# Side-chain swaps in a minibinder against nucleoid-associated protein GX159_00350

The target is nucleoid-associated protein GX159_00350 from Flavobacteriia.

Target sequence: MFGNIMEMMGKLQSAQENFTKLKERLDNQTFIETSSDGTVSITLTELATIKDIQIASGLLADKEQLEDTLVVTLNKALEKVKENAIEEAKRTAKESLPSIPGLSI

Starting binder sequence: SDDEDDNDDDPSPEGRLARRLRRAFRRTRRIILAPMNAVFTTWDLMPRLVRLEERGDPRAADVRAEIQRLLRHFY

Predicted structure:
């Protein structure tokens, strides 16, 4: 059974609060993803809000190359956000959730 | 669908790019939020589990199984 139910509910409330704080922190931390040739730089939050896009003026003359570079750069940034956010969420859960007999599967 | 509310009727290359990006952003946010939602749902289920356990109600087993399912990724 759950051992101390009041302790469990308190730990779940703390986990809920910690996830809310995590979400706020991730959306306030930024990073820059730059294309391999340096022509595109995108600033995003760690929750995938786009803050800025910088494009080299020479690339503006080549729409197809610009669009391809944007897609590659954005997808790379989104994968990094996903990897970081999943790691942060797992760490927060491990630190916040109780060790519960019968739930250790 | 993932793209139903965004510029769906723009067939241009620009419209296609915008839809691809919106889908990628929505999918990423969904993946990030899934473990948070599992914790929130567990919190919502705990009062029911407490009541059922206090009464010795056999339905407590169903609620416990759902909580175990929600939290399986963390244990």
């Amino acid at each position: 059974m759950f051992g101390n139910i009041m302790e469990m509910m308190g730990k779940l409330q703390s986990a809920q609060e910690n996830f809310t704080k995590l979400k706020e922190r991730l959306d306030n931390q930024t990073f820059i993803e730059t294309s391999s040739d340096g022509t595109v730089s995108i600033t995003l939050t760690e929750l995938a809000t786009i803050k800025d896009i910088q494009i080299a003026s020479g690339l503006l003359a080549d729409k197809e190359q610009l669009e391809d570079t944007l897609v590659v750069t954005l997808n790379k940034a989104l994968e990094k956000v996903k990897e970081n956010a999943i790691e942060e969420a797992k760490r927060t859960a491990k630190e916040s959730l109780p060790s519960i007999p019968g739930l250790s599967i | 669908s993932d793209d139903e509310d965004d510029n769906d009727d723009d067939p241009s290359p620009e419209g296609r790019l915008a839809r691809r990006l919106r889908r990628a952003f929505r999918r990423t946010r969904r993946i990030i939020l899934a473990p948070m939602n599992a914790v929130f749902t567990t919190w919502d289920l705990m009062p029911r589990l407490v009541r059922l356990e206090e009464r010795g109600d056999p339905r407590a087993a169903d609620v416990r199984a759902e909580i175990q399912r929600l939290l399986r990724h963390f244990y």

Nothing here is measured: every structure and every effect on binding is a computed prediction.

(1) I32→F, in the binder's first helix, is predicted to diminish binding relative to the starting design. Neither version can be placed reliably on the target, so no contact explains the cost of the aromatic ring. The starting design is kept.

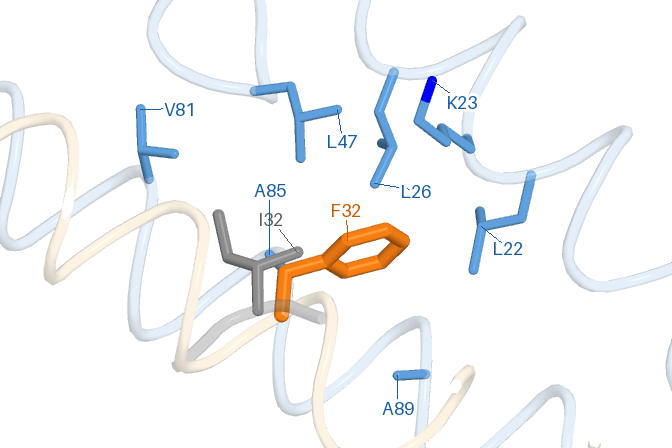
Binder swap I32→F, with the old side chain in gray, the new one in orange, and target residues including L47, V81 and A85 in blue. In every panel, a dashed line is a polar contact in that particular model; some don't hold up in repeat predictions, and the text doesn't count them.

(2) With A24→S, also in the first helix, predicted affinity is essentially unchanged. The swap adds a small hydroxyl group, but the binding mode is uncertain with or without it, and alanine stays.

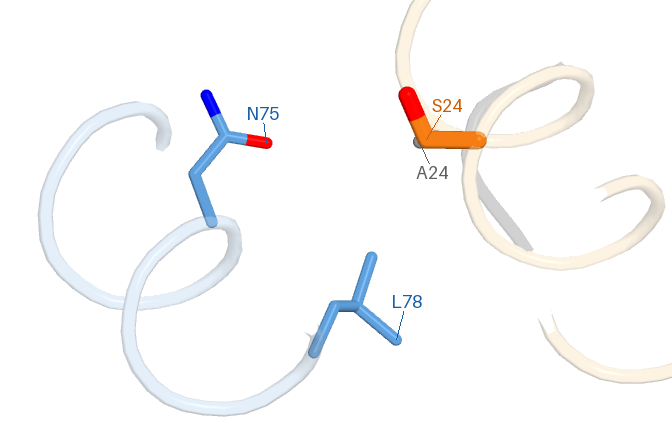
Binder swap A24→S with target N75 and L78.

(3) Y75→V, at the binder's C-terminus, has a neutral predicted effect. The model now places the binder with V75 against target I105, but this nonpolar contact brings no clear advantage and the swap is set aside.

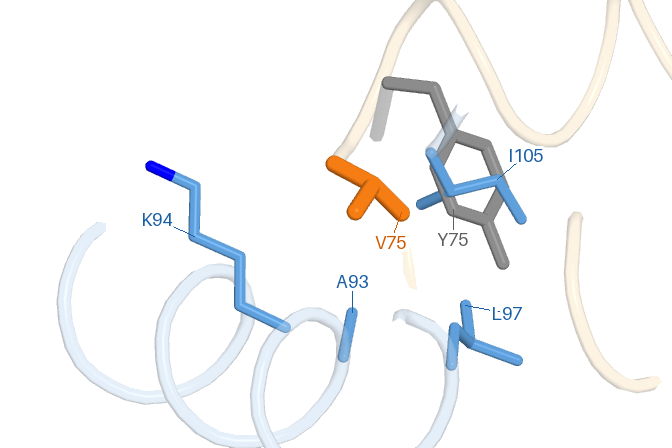
Binder swap Y75→V with target A93, K94, L97 and I105, the old binder overlaid on the new pose.

(4) The candidate carrying V39→L is predicted to bind about as well as the starting design. Lengthening this first-helix side chain leaves the binder's placement unresolved, and valine is retained.

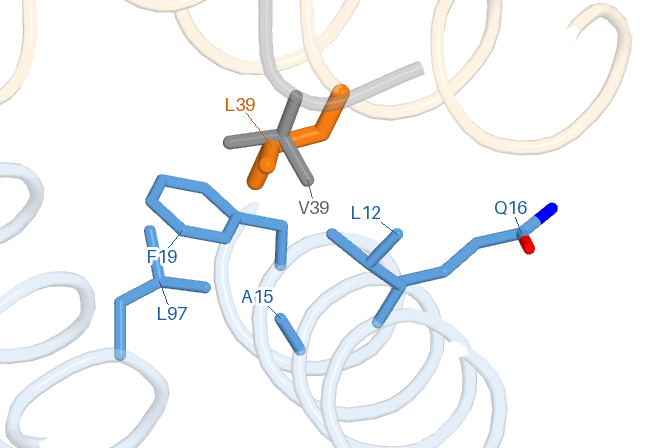
Binder swap V39→L with target L12, A15, Q16, F19 and L97.

(5) R29→M/Q68→W gives a poorer predicted binder. The pair removes a positive charge from the first helix and adds a bulky ring to the second. Without a dependable model of the complex or a separate test of each swap, the loss cannot be assigned to either. Both are dropped.

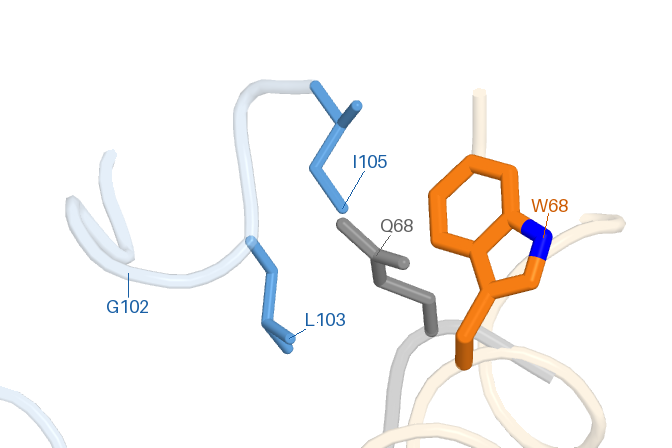
Binder swap Q68→W with target G102, L103 and I105.

(6) With F25→I/Y75→Q, predicted affinity rises sharply, and the previously uncertain binding mode becomes defined. In the first helix, binder I25 sits against target I50, L74 and L78, while the terminal Q75 hydrogen-bonds to the backbone of target S104. A branched aliphatic side chain may fit that hydrophobic patch better than a ring, and an amide suits exposed backbone, but the two contributions cannot be separated. This candidate becomes the best design so far.

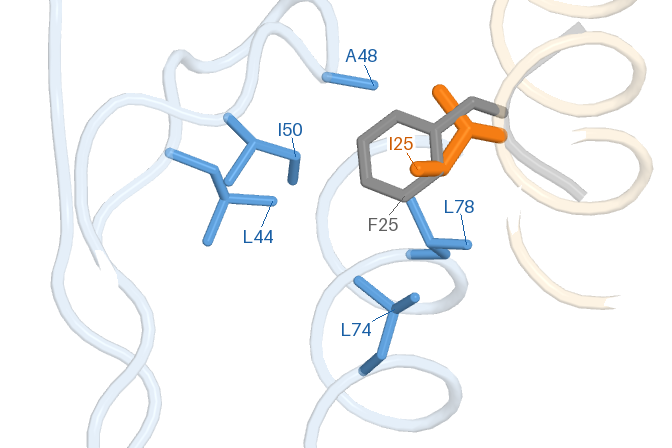
Binder swap F25→I with target L44, A48, I50, L74 and L78.

(7) Adding W43→I in the first helix is predicted to boost binding. Tryptophan lies against target M9, L12, Q13 and Q16, whereas isoleucine meets L12, A15 and Q16. Binder F40, M46 and V50 gain contacts with target F19, P98 and M8, respectively, while binder P35, V39 and F74 lose theirs with target A89, A15 and L97. The smaller side chain plausibly lets this stretch of helix settle more comfortably on the target. The swap is carried forward.

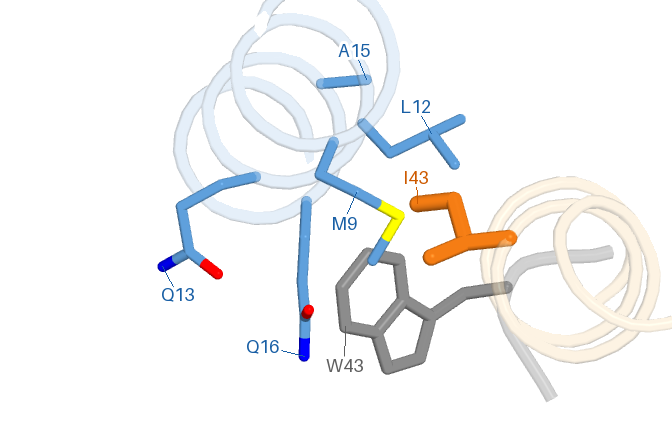
Binder swap W43→I with target M9, L12, Q13, A15 and Q16.

(8) R29→F has a strongly negative predicted effect. In the best design so far, this first-helix arginine rests on target A48 and hydrogen-bonds to both the A48 backbone and T49. Phenylalanine touches target L47 but can form neither bond, which probably accounts for much of the loss. Binder L21, M46 and V50 also lose contacts, and gains at P35 and Q68 do not compensate. Arginine stays.

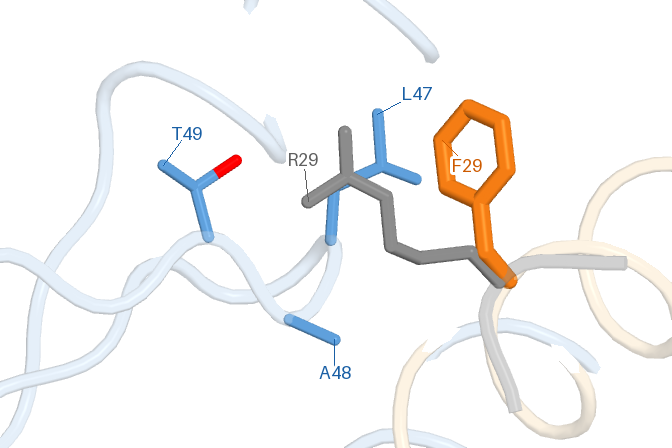
Binder swap R29→F with target L47, A48 and T49.

(9) The candidate with M36→I, in the first helix, is predicted to bind more tightly. Methionine reaches target F19, L22 and K23, and isoleucine only F19, so the contacts alone do not explain the gain. One possibility is that the less flexible isoleucine gives up less freedom on binding. This is now the best design so far.

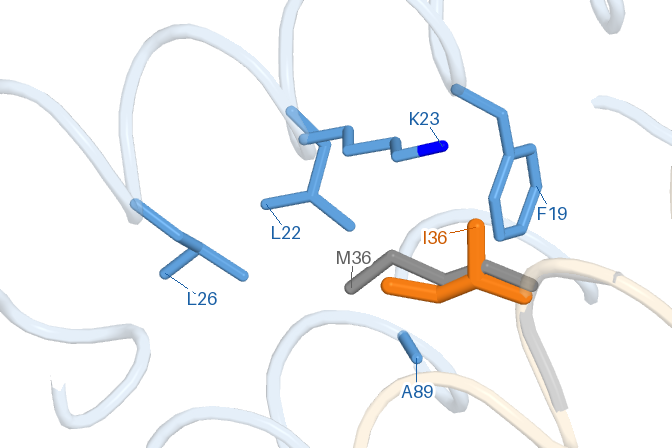
Binder swap M36→I with target F19, L22, K23, L26 and A89.

(10) Predicted affinity falls steeply with R29→V. Arginine here hydrogen-bonds to target T49 and the backbone of L47, whereas valine offers only nonpolar contact with target A48 and L78. The binder shifts, picking up some packing elsewhere but losing the salt bridge from its E14 to target K63. As with phenylalanine, a hydrophobic side chain seems unable to replace the polar bonds to this target loop. The swap is rejected.

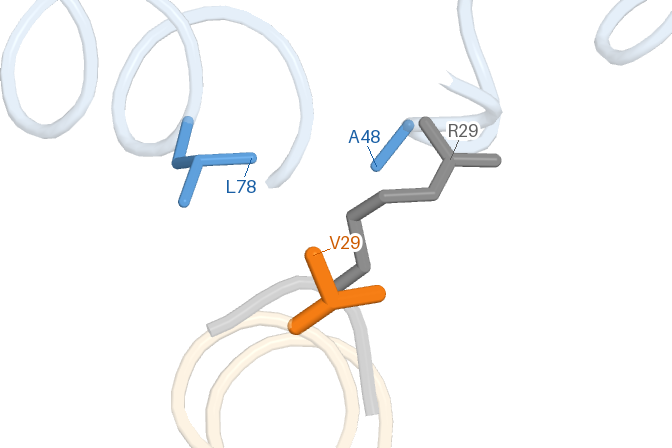
Binder swap R29→V with target A48 and L78, the old binder overlaid on the new pose.

(11) I31→E leaves predicted affinity about level. Both side chains lie against target K82 from the first helix, and glutamate adds a salt bridge to it. The cost of stripping water from the charges may cancel their attraction. Isoleucine is retained.

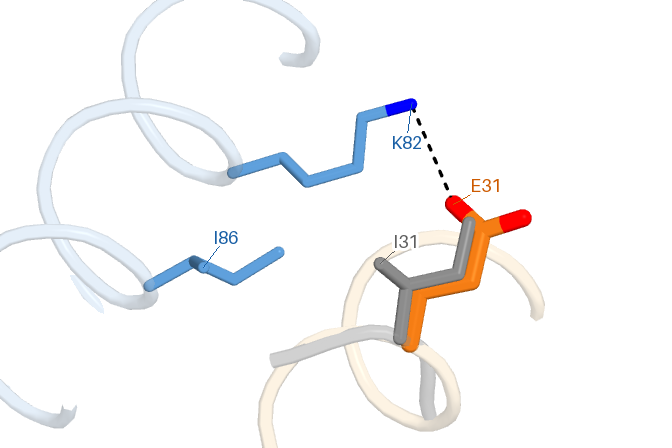
Binder swap I31→E with target K82 and I86.

(12) L17→V/H73→Y makes little difference to predicted binding. In the first helix, valine keeps leucine's contact with target E67. In the second, tyrosine only grazes target K90, as histidine does. Binder L21 gains a contact with target V71 and binder E14 no longer sits close to the like-charged target E67, but no net benefit follows and neither swap is kept.

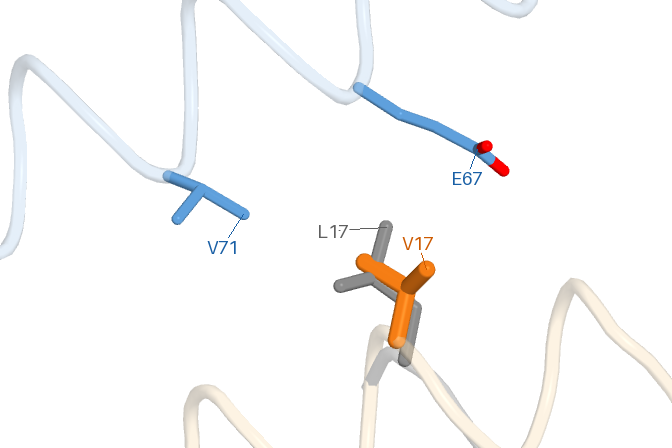
Binder swap L17→V with target E67 and V71.

(13) The L49→P candidate is predicted to bind far more weakly. Leucine only brushes target I100 and L103, and proline makes no lasting contact, so little is lost directly. More likely, proline distorts the first helix because it lacks a backbone amide hydrogen. Consistent with this, the distant binder residues E14 and I32 lose packing against target K63 and L47. Leucine stays.

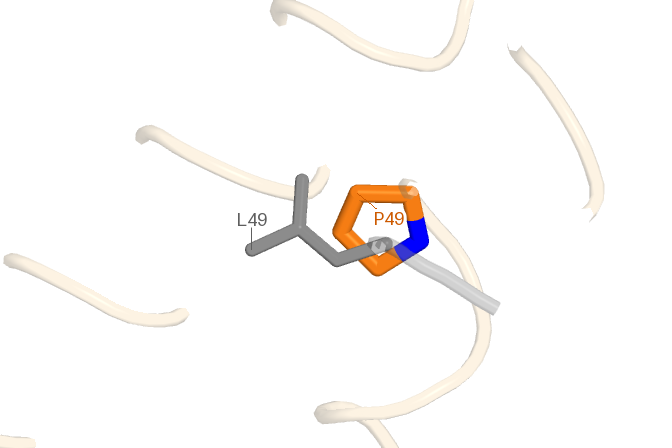
Binder swap L49→P, the old binder overlaid on the new pose, with no target residue near enough to draw.

(14) For V39→G, the predicted effect is positive. Valine presses against target F19, which glycine hardly reaches. Binder P35 now meets target A89, and binder I36 moves from target F19 to L22 and K23. Although glycine usually destabilizes a helix, removing the side chain may give its neighbors room to fit better. The candidate becomes the best design so far.

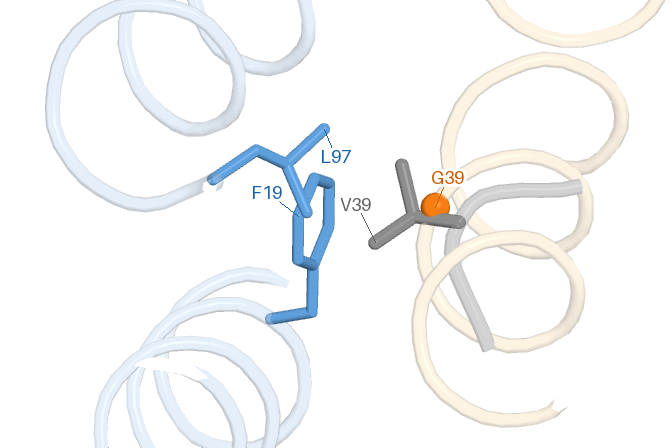
Binder swap V39→G with target F19 and L97.

(15) I31→Y/I32→F produces a much poorer predicted binder. Tyrosine gives up the contact with target K82. Phenylalanine keeps target L47, V81 and K82 but trades A85 for A48 and L78, and binder E14 loses its salt bridge to target K63. The rings may be too bulky to let the helix seat as before. That would agree with candidate 1, although the two swaps are not separated here. Both are discarded.

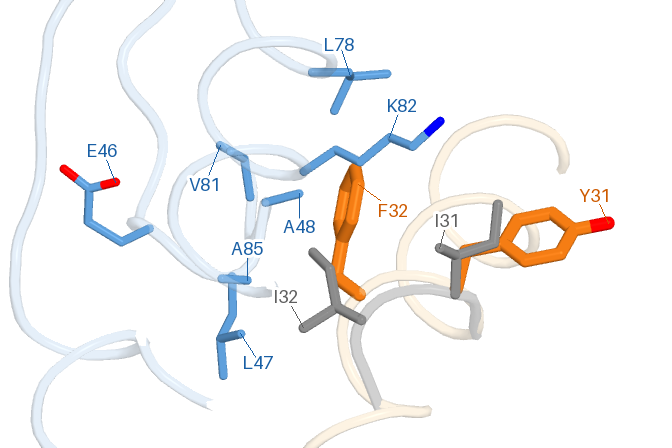
Binder swaps I31→Y/I32→F with target residues including L47, A48, L78, V81, K82 and A85.

(16) Predicted affinity holds steady with H73→F. Either ring makes only glancing contact with target K90, which suggests that this second-helix position is peripheral to the interface. Histidine is kept.

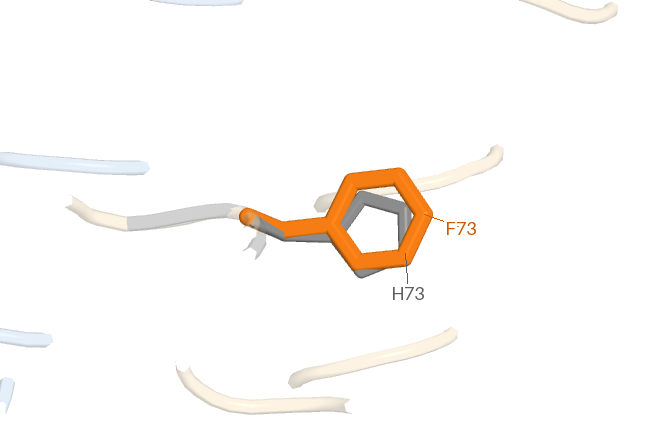
Binder swap H73→F, with no target residue near enough to draw.

(17) I25→T/H73→Q is predicted to bind about as tightly as the best design so far. Threonine, β-branched like isoleucine, occupies the same patch of target I50, L74 and L78, and glutamine remains at the fringe of target K90. Binder T28 and R29 gain contacts with target A48, while binder I36 loses target K23. Shape may matter more than strict hydrophobicity at position 25. The pair is not carried forward.

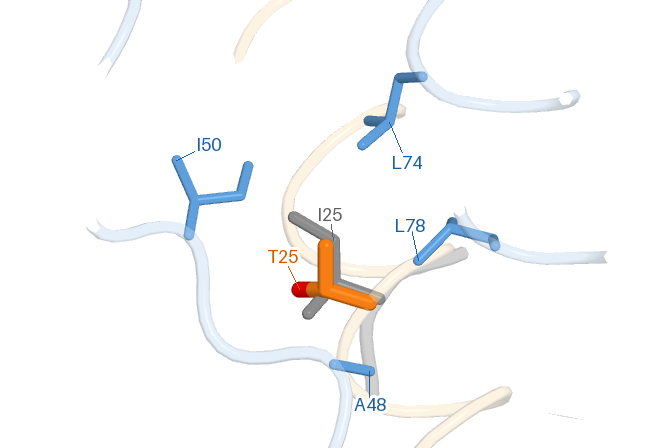
Binder swap I25→T with target A48, I50, L74 and L78.

The best design overall is candidate 14, which carries F25→I/M36→I/V39→G/W43→I/Y75→Q. It is predicted to bind far more tightly than the starting design, and its interface is modelled with confidence.

Final binder sequence: SDDEDDNDDDPSPEGRLARRLRRAIRRTRRIILAPINAGFTTIDLMPRLVRLEERGDPRAADVRAEIQRLLRHFQ

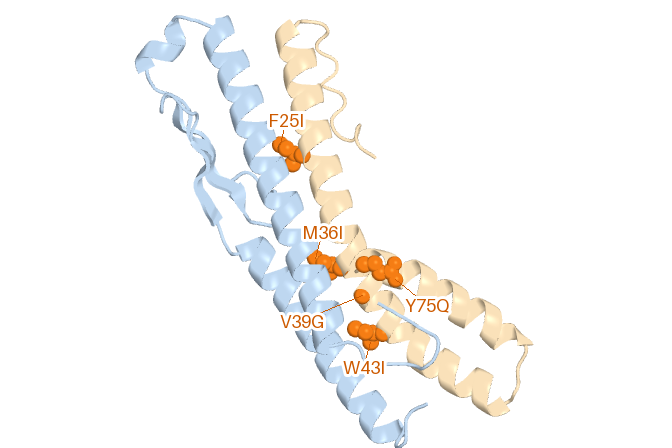
The final complex, with the target in pale blue, the binder in pale orange, and side chains that differ from the start as orange spheres.

Against this target, the predictions favor a long first helix with a largely nonpolar face of compact side chains. Binder I25 covers target I50, L74 and L78, and binder I32 covers target L47, V81, K82 and A85. Further along, binder I36, F40 and I43 follow the target helix from L12 to K23. Isoleucine is preferred over methionine at binder position 36 and over tryptophan at 43, and glycine is preferred over valine at 39. From the second helix, binder I67 and L71 meet target L103 and I105, and binder F74 lies among target F19, A89, K90 and A93, although these positions are not varied.

The predictions also favor polar side chains where the target presents loops. The clearest case is binder R29, which hydrogen-bonds to target T49 and the nearby backbone. Binder Q68 and Q75 bond to the backbone of target S104, though their individual value is less certain. Changes to avoid are hydrophobic replacements for binder R29, phenylalanine at 32 and proline at 49. A salt bridge from binder position 31 or a different side chain at 73 brings no predicted gain.